Client: Which surface of the target does the binder cover?

Consultant: A helix, the strands beside it and nearby loops of a DUF2969 domain-containing protein from Lacticaseibacillus. All structures and binding outcomes here are a model's predictions, not laboratory measurements.

Client: The target sequence is: MAKERNIKVTQADETRNGHTVSVLKIGDREIGFIEPDGTRFSAFVAGSTKPNRFKTLDAAVNALIAEYHLHQG

The starting minibinder is: MSARARAREHRRLLRRNRRLLRRMRREAERLEGFMSPREAERFYGAVDALLDVLGEVDDLRPVIAMIEEALRRLQAVERRAAQ

How do they meet?

Consultant: The binder's second helix lays A46, A49, L50 and V53 along the target helix, from A59 to L70. The following binder loop reaches the target's strands, and the third helix brings M66 and R73 against target L70. Each step mutates the incumbent, the best binder so far, and is compared with it.

Client: What comes of R to G at position 38, L to Q at 50 and R to K at 73?

Consultant: Predicted affinity decreases sharply, and the binder has no reliable placement. Its L50 rested on target A66 and its R73 hydrogen-bonded to the backbone of target L70, while R38 had no steady partner. A buried polar group or a helix loosened by glycine could be responsible, but the effects cannot be separated.

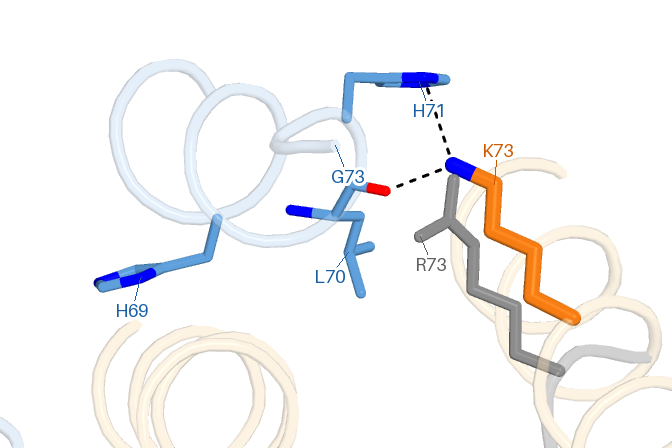
R to K at position 73 near target H69, L70 and H71, with the old side chain gray, the new orange and target residues blue. These views use one predicted model apiece and draw its polar contacts as dashes; the text goes by what most predictions agree on, which may be fewer bonds.

Client: And A to H at position 46 with V to S at 53?

Consultant: The pair is predicted to be severely damaging, leaving the pose uncertain. Binder A46 lay against target L70, and V53 against target A59, N62 and A63. Histidine may be too bulky for the first site, or serine too polar for the second.

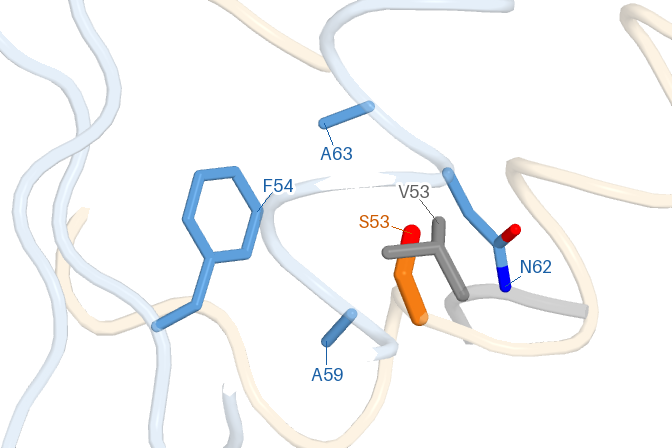
V to S at position 53, with target F54, A59, N62 and A63.

Client: What about R to N at position 42 with V to A at 57?

Consultant: This variant is predicted to bind more tightly and becomes the incumbent. Binder N42 keeps arginine's contact with target Q72 and adds a hydrogen bond to H69, which the short amide seems well placed to reach. In the loop, A57 still meets target F54, though binder E56 loses its hydrogen bond to target T56. Either mutation could supply the gain.

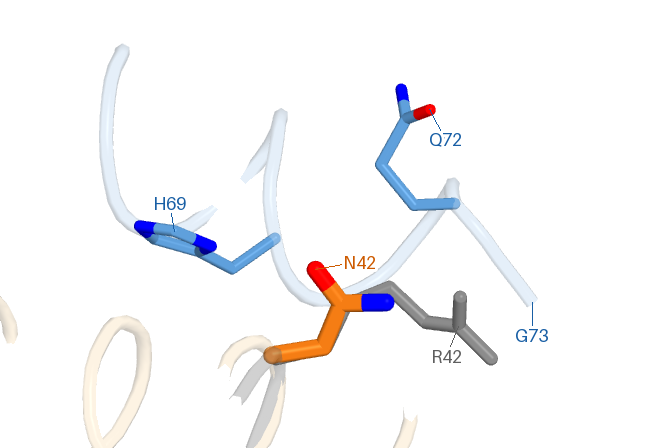
R to N at position 42, with target H69, Q72 and G73.

Client: In the third helix, M to R at position 66 with E to V at 69?

Consultant: The modelled interaction gets weaker. Binder M66 touched target A66, E67 and L70; arginine forms a salt bridge with E67 but gives up A66. Valine only grazes target L70, where glutamate had rested. The new charge pair apparently does not repay the lost packing.

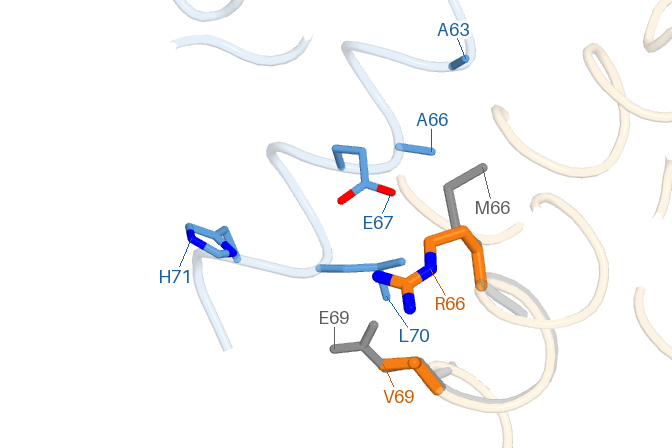
M to R at position 66 and E to V at 69, with target A66, E67 and L70.

Client: And M to I at position 66 alone?

Consultant: Predicted affinity decreases greatly, with no dependable pose. Isoleucine is also hydrophobic, so shape probably matters: it branches near the backbone and lacks methionine's flexible reach across target A66, E67 and L70.

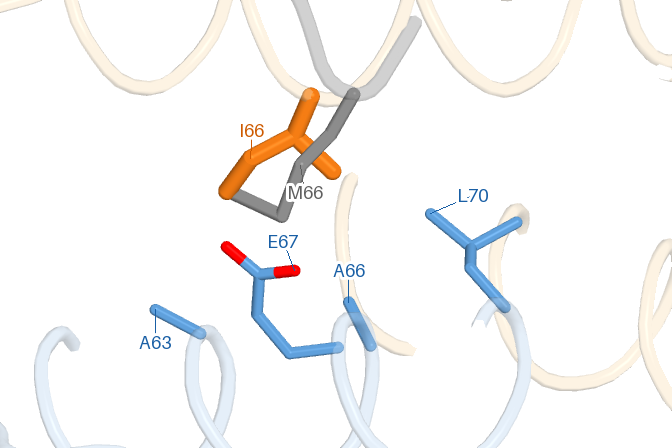
M to I at position 66, with target A63, A66, E67 and L70.

Client: How does Y to F at position 44 fare?

Consultant: It is predicted to be advantageous and is carried forward. Tyrosine at this second-helix position had no steady target contact, whereas phenylalanine lies against target R5. Removing the hydroxyl may let the ring settle along the arginine side chain.

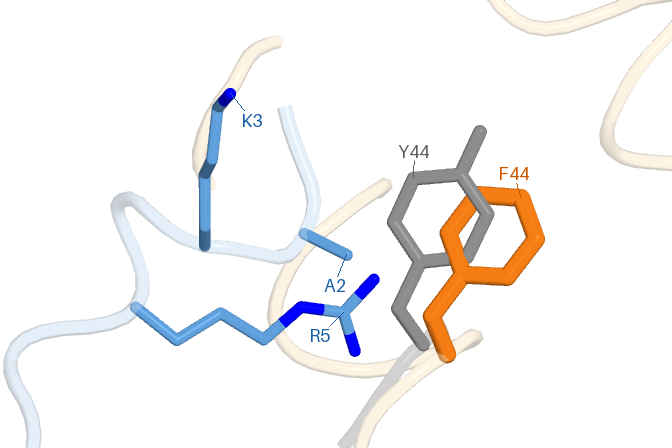
Y to F at position 44, with target A2, K3 and R5.

Client: What of E to R at position 41?

Consultant: Predicted affinity is about the same, so the incumbent stays. Glutamate touched target I7, and arginine touches target R5 instead. Despite the charge reversal, this looks like an even exchange of contacts.

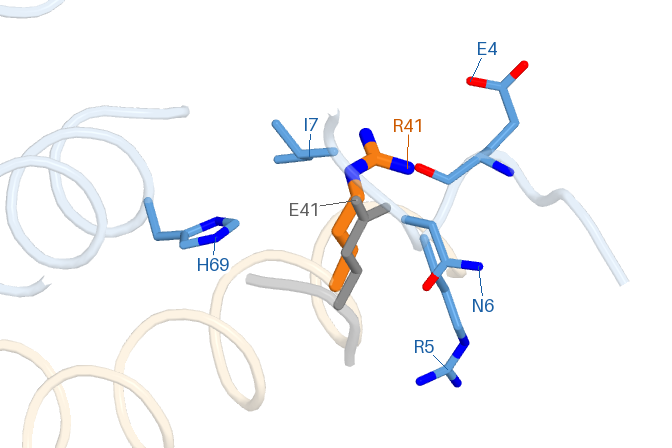
E to R at position 41, with target R5, I7 and H69.

Client: Then F to Q at position 44 with V to M at 53?

Consultant: That design is predicted to bind more weakly. Glutamine retains little of the ring's contact with target R5. Methionine adds target A59, and other contacts form, but the binder's third helix loses those from P62 to target N52 and E69 to target L70. The missing ring or a shift around the larger methionine could explain it.

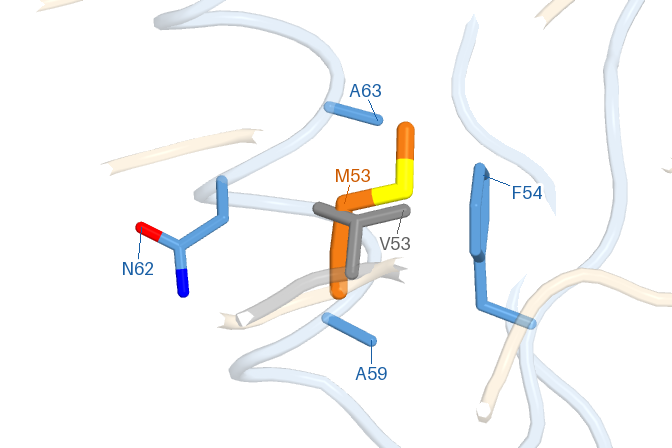
V to M at position 53, with target F54, A59, N62 and A63.

Client: What follows from E to N at position 41 with D to Q at 58?

Consultant: The modelled interaction gets much weaker. In the binder loop, D58 made a salt bridge with target R40 and a backbone hydrogen bond with target R53. Neutral glutamine stays against R40 but makes neither bond, while binder N41 only brushes target I7 and nearby residues. The lost loop bonds are a plausible cause, though not an isolated one.

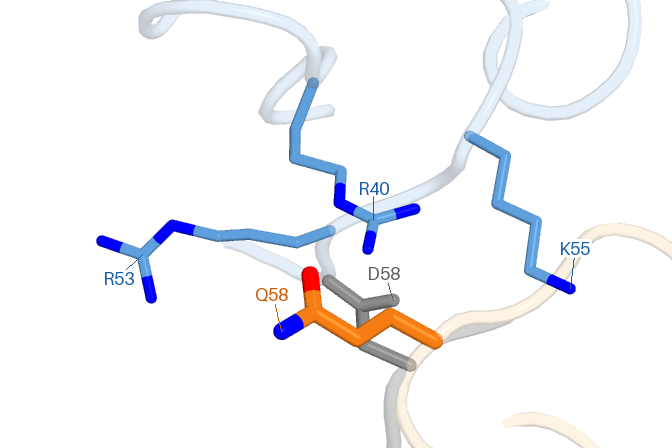
D to Q at position 58, with target R40, R53 and K55.

Client: And D to G at position 52?

Consultant: It is predicted to be tolerated, without displacing the incumbent. Aspartate only skimmed target N62, and glycine skims target A59 and N62, so there was probably little to lose.

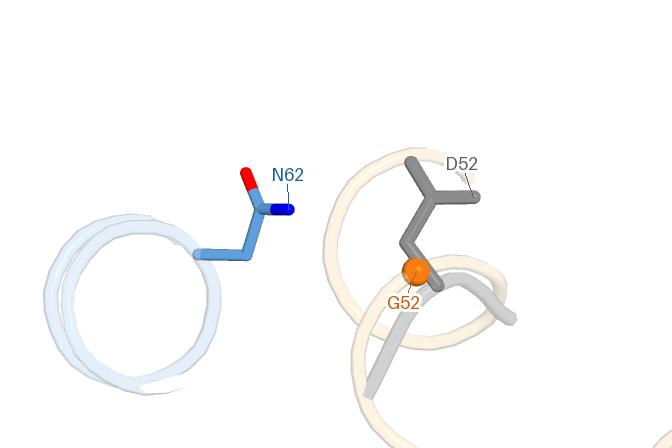
D to G at position 52, with target N62.

Client: Next door, V to A at position 53?

Consultant: Predicted affinity increases, giving a new incumbent. Alanine keeps target N62 and A63 and lets go of F54. Meanwhile binder A49, D52 and D58 gain contacts with target I65, N62 and R53, respectively. The smaller side chain seems to let the second helix sit closer.

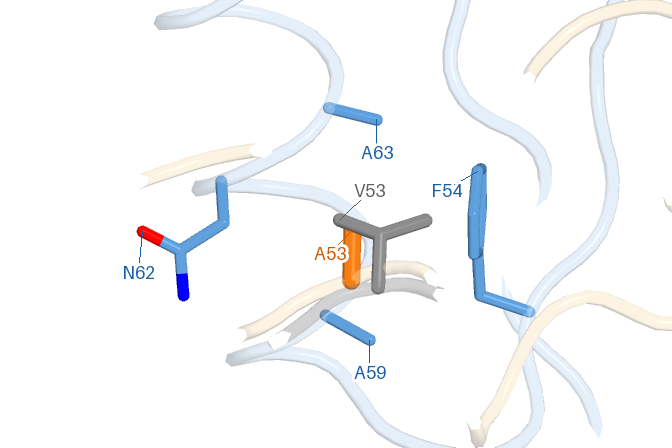
V to A at position 53, with target F54, A59, N62 and A63.

Client: How about E to V at position 41 with F to I at 44?

Consultant: This step is predicted to be very damaging. Binder position 41 has only marginal contacts before and after, but isoleucine loses the ring's hold on target R5. The salt bridge from binder E32 to R5 also goes. An aromatic face may be needed there, and both new residues are beta-branched, which helices tend to disfavor.

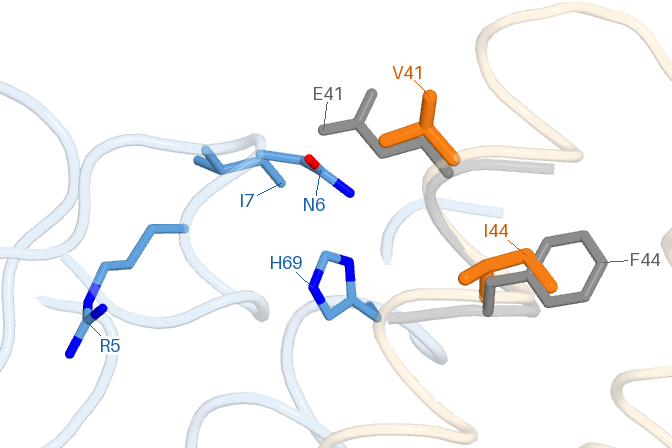
E to V at position 41 and F to I at 44, with target R5, I7 and H69.

Client: What about E to R at position 41, D to G at 52 and E to Q at 78?

Consultant: The modelled interaction is essentially unchanged, and the incumbent holds. Binder R41 gains contact with target I7, G52 loosens contact with target N62, and position 78 has no steady partner either way. Small gains and losses may cancel.

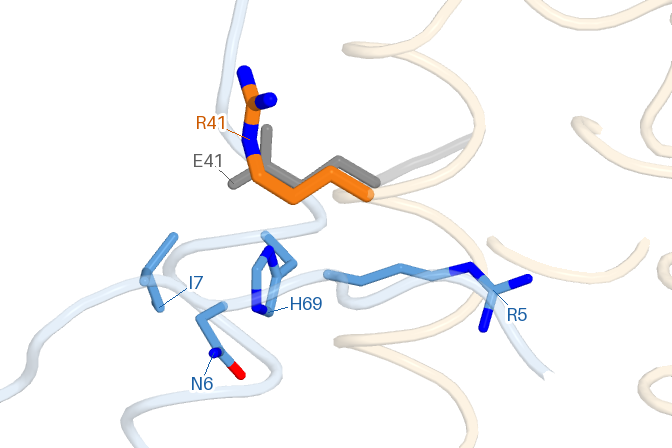
E to R at position 41, with target R5, N6, I7 and H69.

Client: And N to Y at position 42, A to L at 46 and M to Y at 66?

Consultant: The variant is predicted to bind far more weakly, and its position on the target is unresolved. Tyrosine removes the amide that bonded to target H69, and the other two mutations add bulk where the binder already met target L70. Crowding is likely, but no single mutation can be blamed.

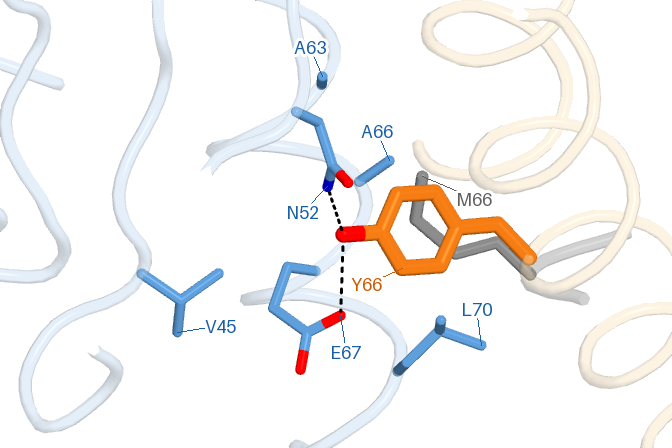
M to Y at position 66, with target A66, E67 and L70.

Client: What happens with L to V at position 14, E to R at 41 and F to L at 43?

Consultant: The modelled interaction gets stronger, and all three are carried forward. Binder R41 now lies against both target R5 and I7, while binder R38 and N42 gain hydrogen bonds to the backbone of target G73. Positions 14 and 43 make no steady target contact. Since R41 was neutral in earlier steps, they may help by adjusting the binder's own fold.

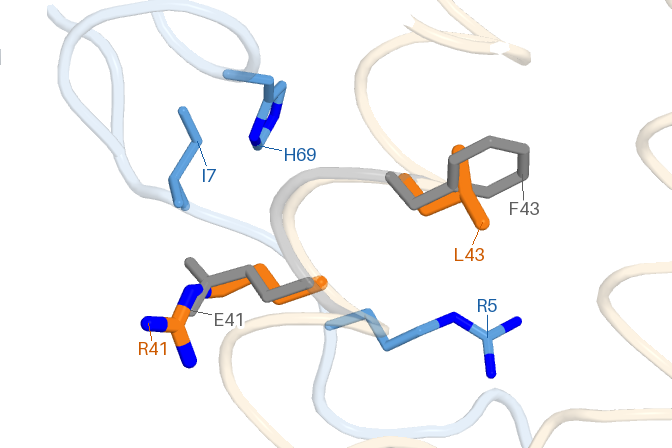
E to R at position 41 and F to L at 43, with target R5, I7 and H69.

Client: In the loop, A to K at position 57?

Consultant: Predicted affinity decreases steeply. Alanine sat against target F54, whereas lysine merely grazes target K55, and binder D58 loses its backbone bond to target R53. A long, positive side chain probably fits poorly on this hydrophobic spot with basic neighbors.

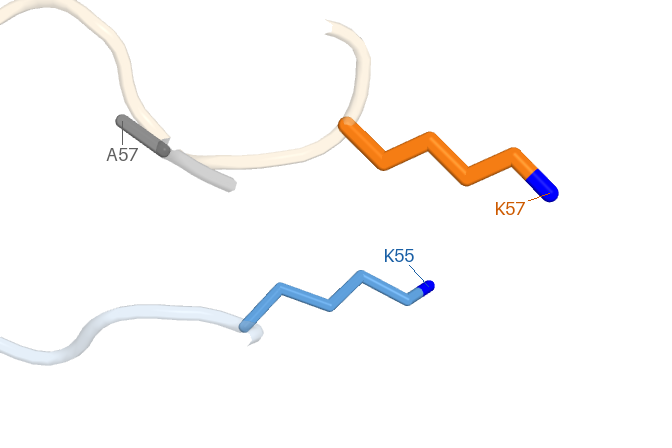
A to K at position 57 near target K55, with the old binder laid onto the new pose.

Client: What of R to I at position 25 with F to W at 44?

Consultant: Together they are predicted to be highly damaging, and no trustworthy pose emerges. Binder R25, in the first helix, sat near target R5, so replacing it should ease repulsion. Tryptophan may be too large for phenylalanine's place against R5, although the isoleucine could also contribute.

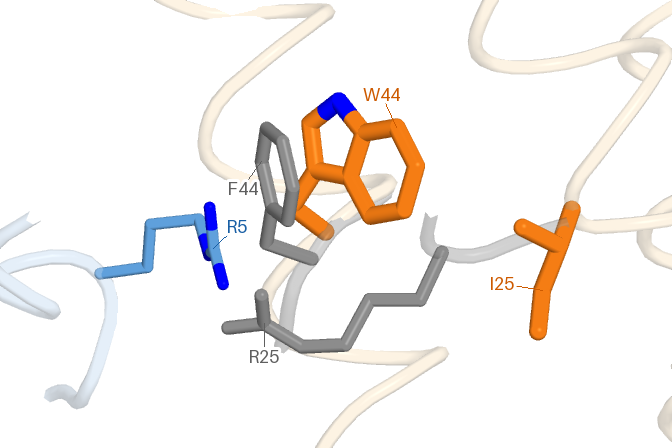
F to W at position 44 and R to I at 25, with target R5.

Client: And A to L at position 40 with D to N at 58?

Consultant: This design is predicted to bind more weakly. Leucine, like alanine, only brushes the target's N-terminal segment. Asparagine keeps the backbone bond to target R53 and hydrogen-bonds to target R40, but loses the salt bridges to both, suggesting that charge matters. The bonds to target G73 disappear too.

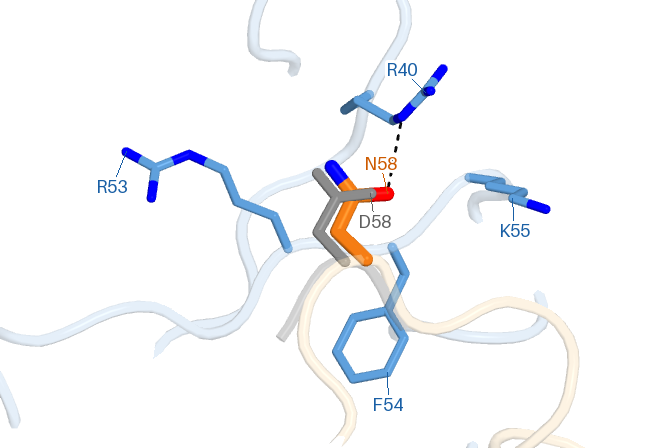
D to N at position 58, with target R40, R53, F54 and K55.

Client: How about F to Y at position 44, P to V at 62 and R to E at 73?

Consultant: The modelled interaction gets far weaker. Tyrosine again fails to engage target R5, while valine keeps proline's contact with target N52. Binder R73 hydrogen-bonded to the backbone of target H69 and L70. Glutamate cannot donate such bonds and may be repelled by the carbonyls at that helix end. The cost could be shared.

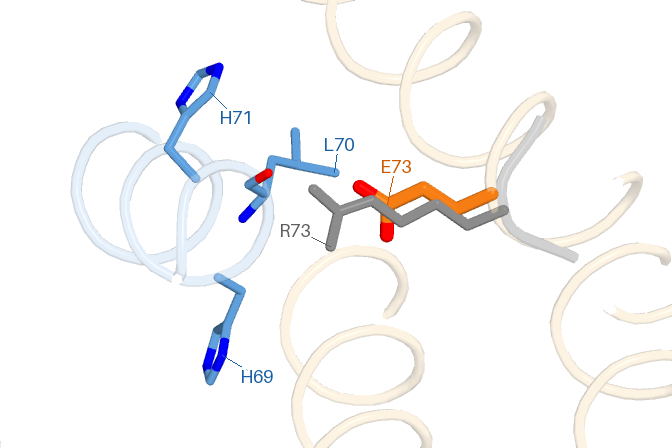
R to E at position 73, with target H69, L70 and H71.

Client: Which design ranks highest overall?

Consultant: The incumbent from step fifteen: MSARARAREHRRLVRRNRRLLRRMRREAERLEGFMSPREARNLFGAVDALLDALGEADDLRPVIAMIEEALRRLQAVERRAAQ

It differs from the start by V14, R41, N42, L43, F44, A53 and A57, and is predicted to bind far more tightly, with a confidently modelled interface.

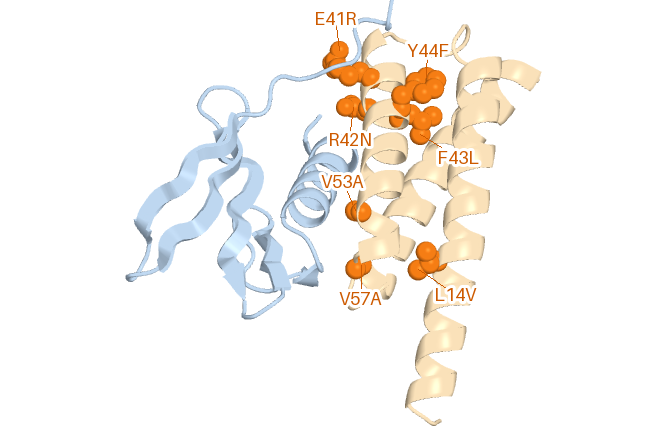
The whole final complex, target pale blue and binder pale orange, with side chains that differ from the start as orange spheres.

Client: So what does this target want from a binder?

Consultant: Along the target helix, the predictions favor a close, nonpolar face: binder alanines at 46, 49 and 53, leucine at 50 and flexible methionine at 66. At that helix's end, they favor hydrogen-bond donors, binder N42 and R73. By the strands, they favor a small residue at 57 against target F54 and aspartate at 58 for target R40 and R53. Target R5 is best matched by phenylalanine at 44, while binder positions 41 and 52 allow some variation.

They disfavor lysine at 57, isoleucine at 66 and tyrosine at 44. Less certainly, because those mutations came in groups, they also disfavor bulk at 46, polar residues at 50 or 53, other replacements of F44, a neutral residue at 58 and a negative one at 73.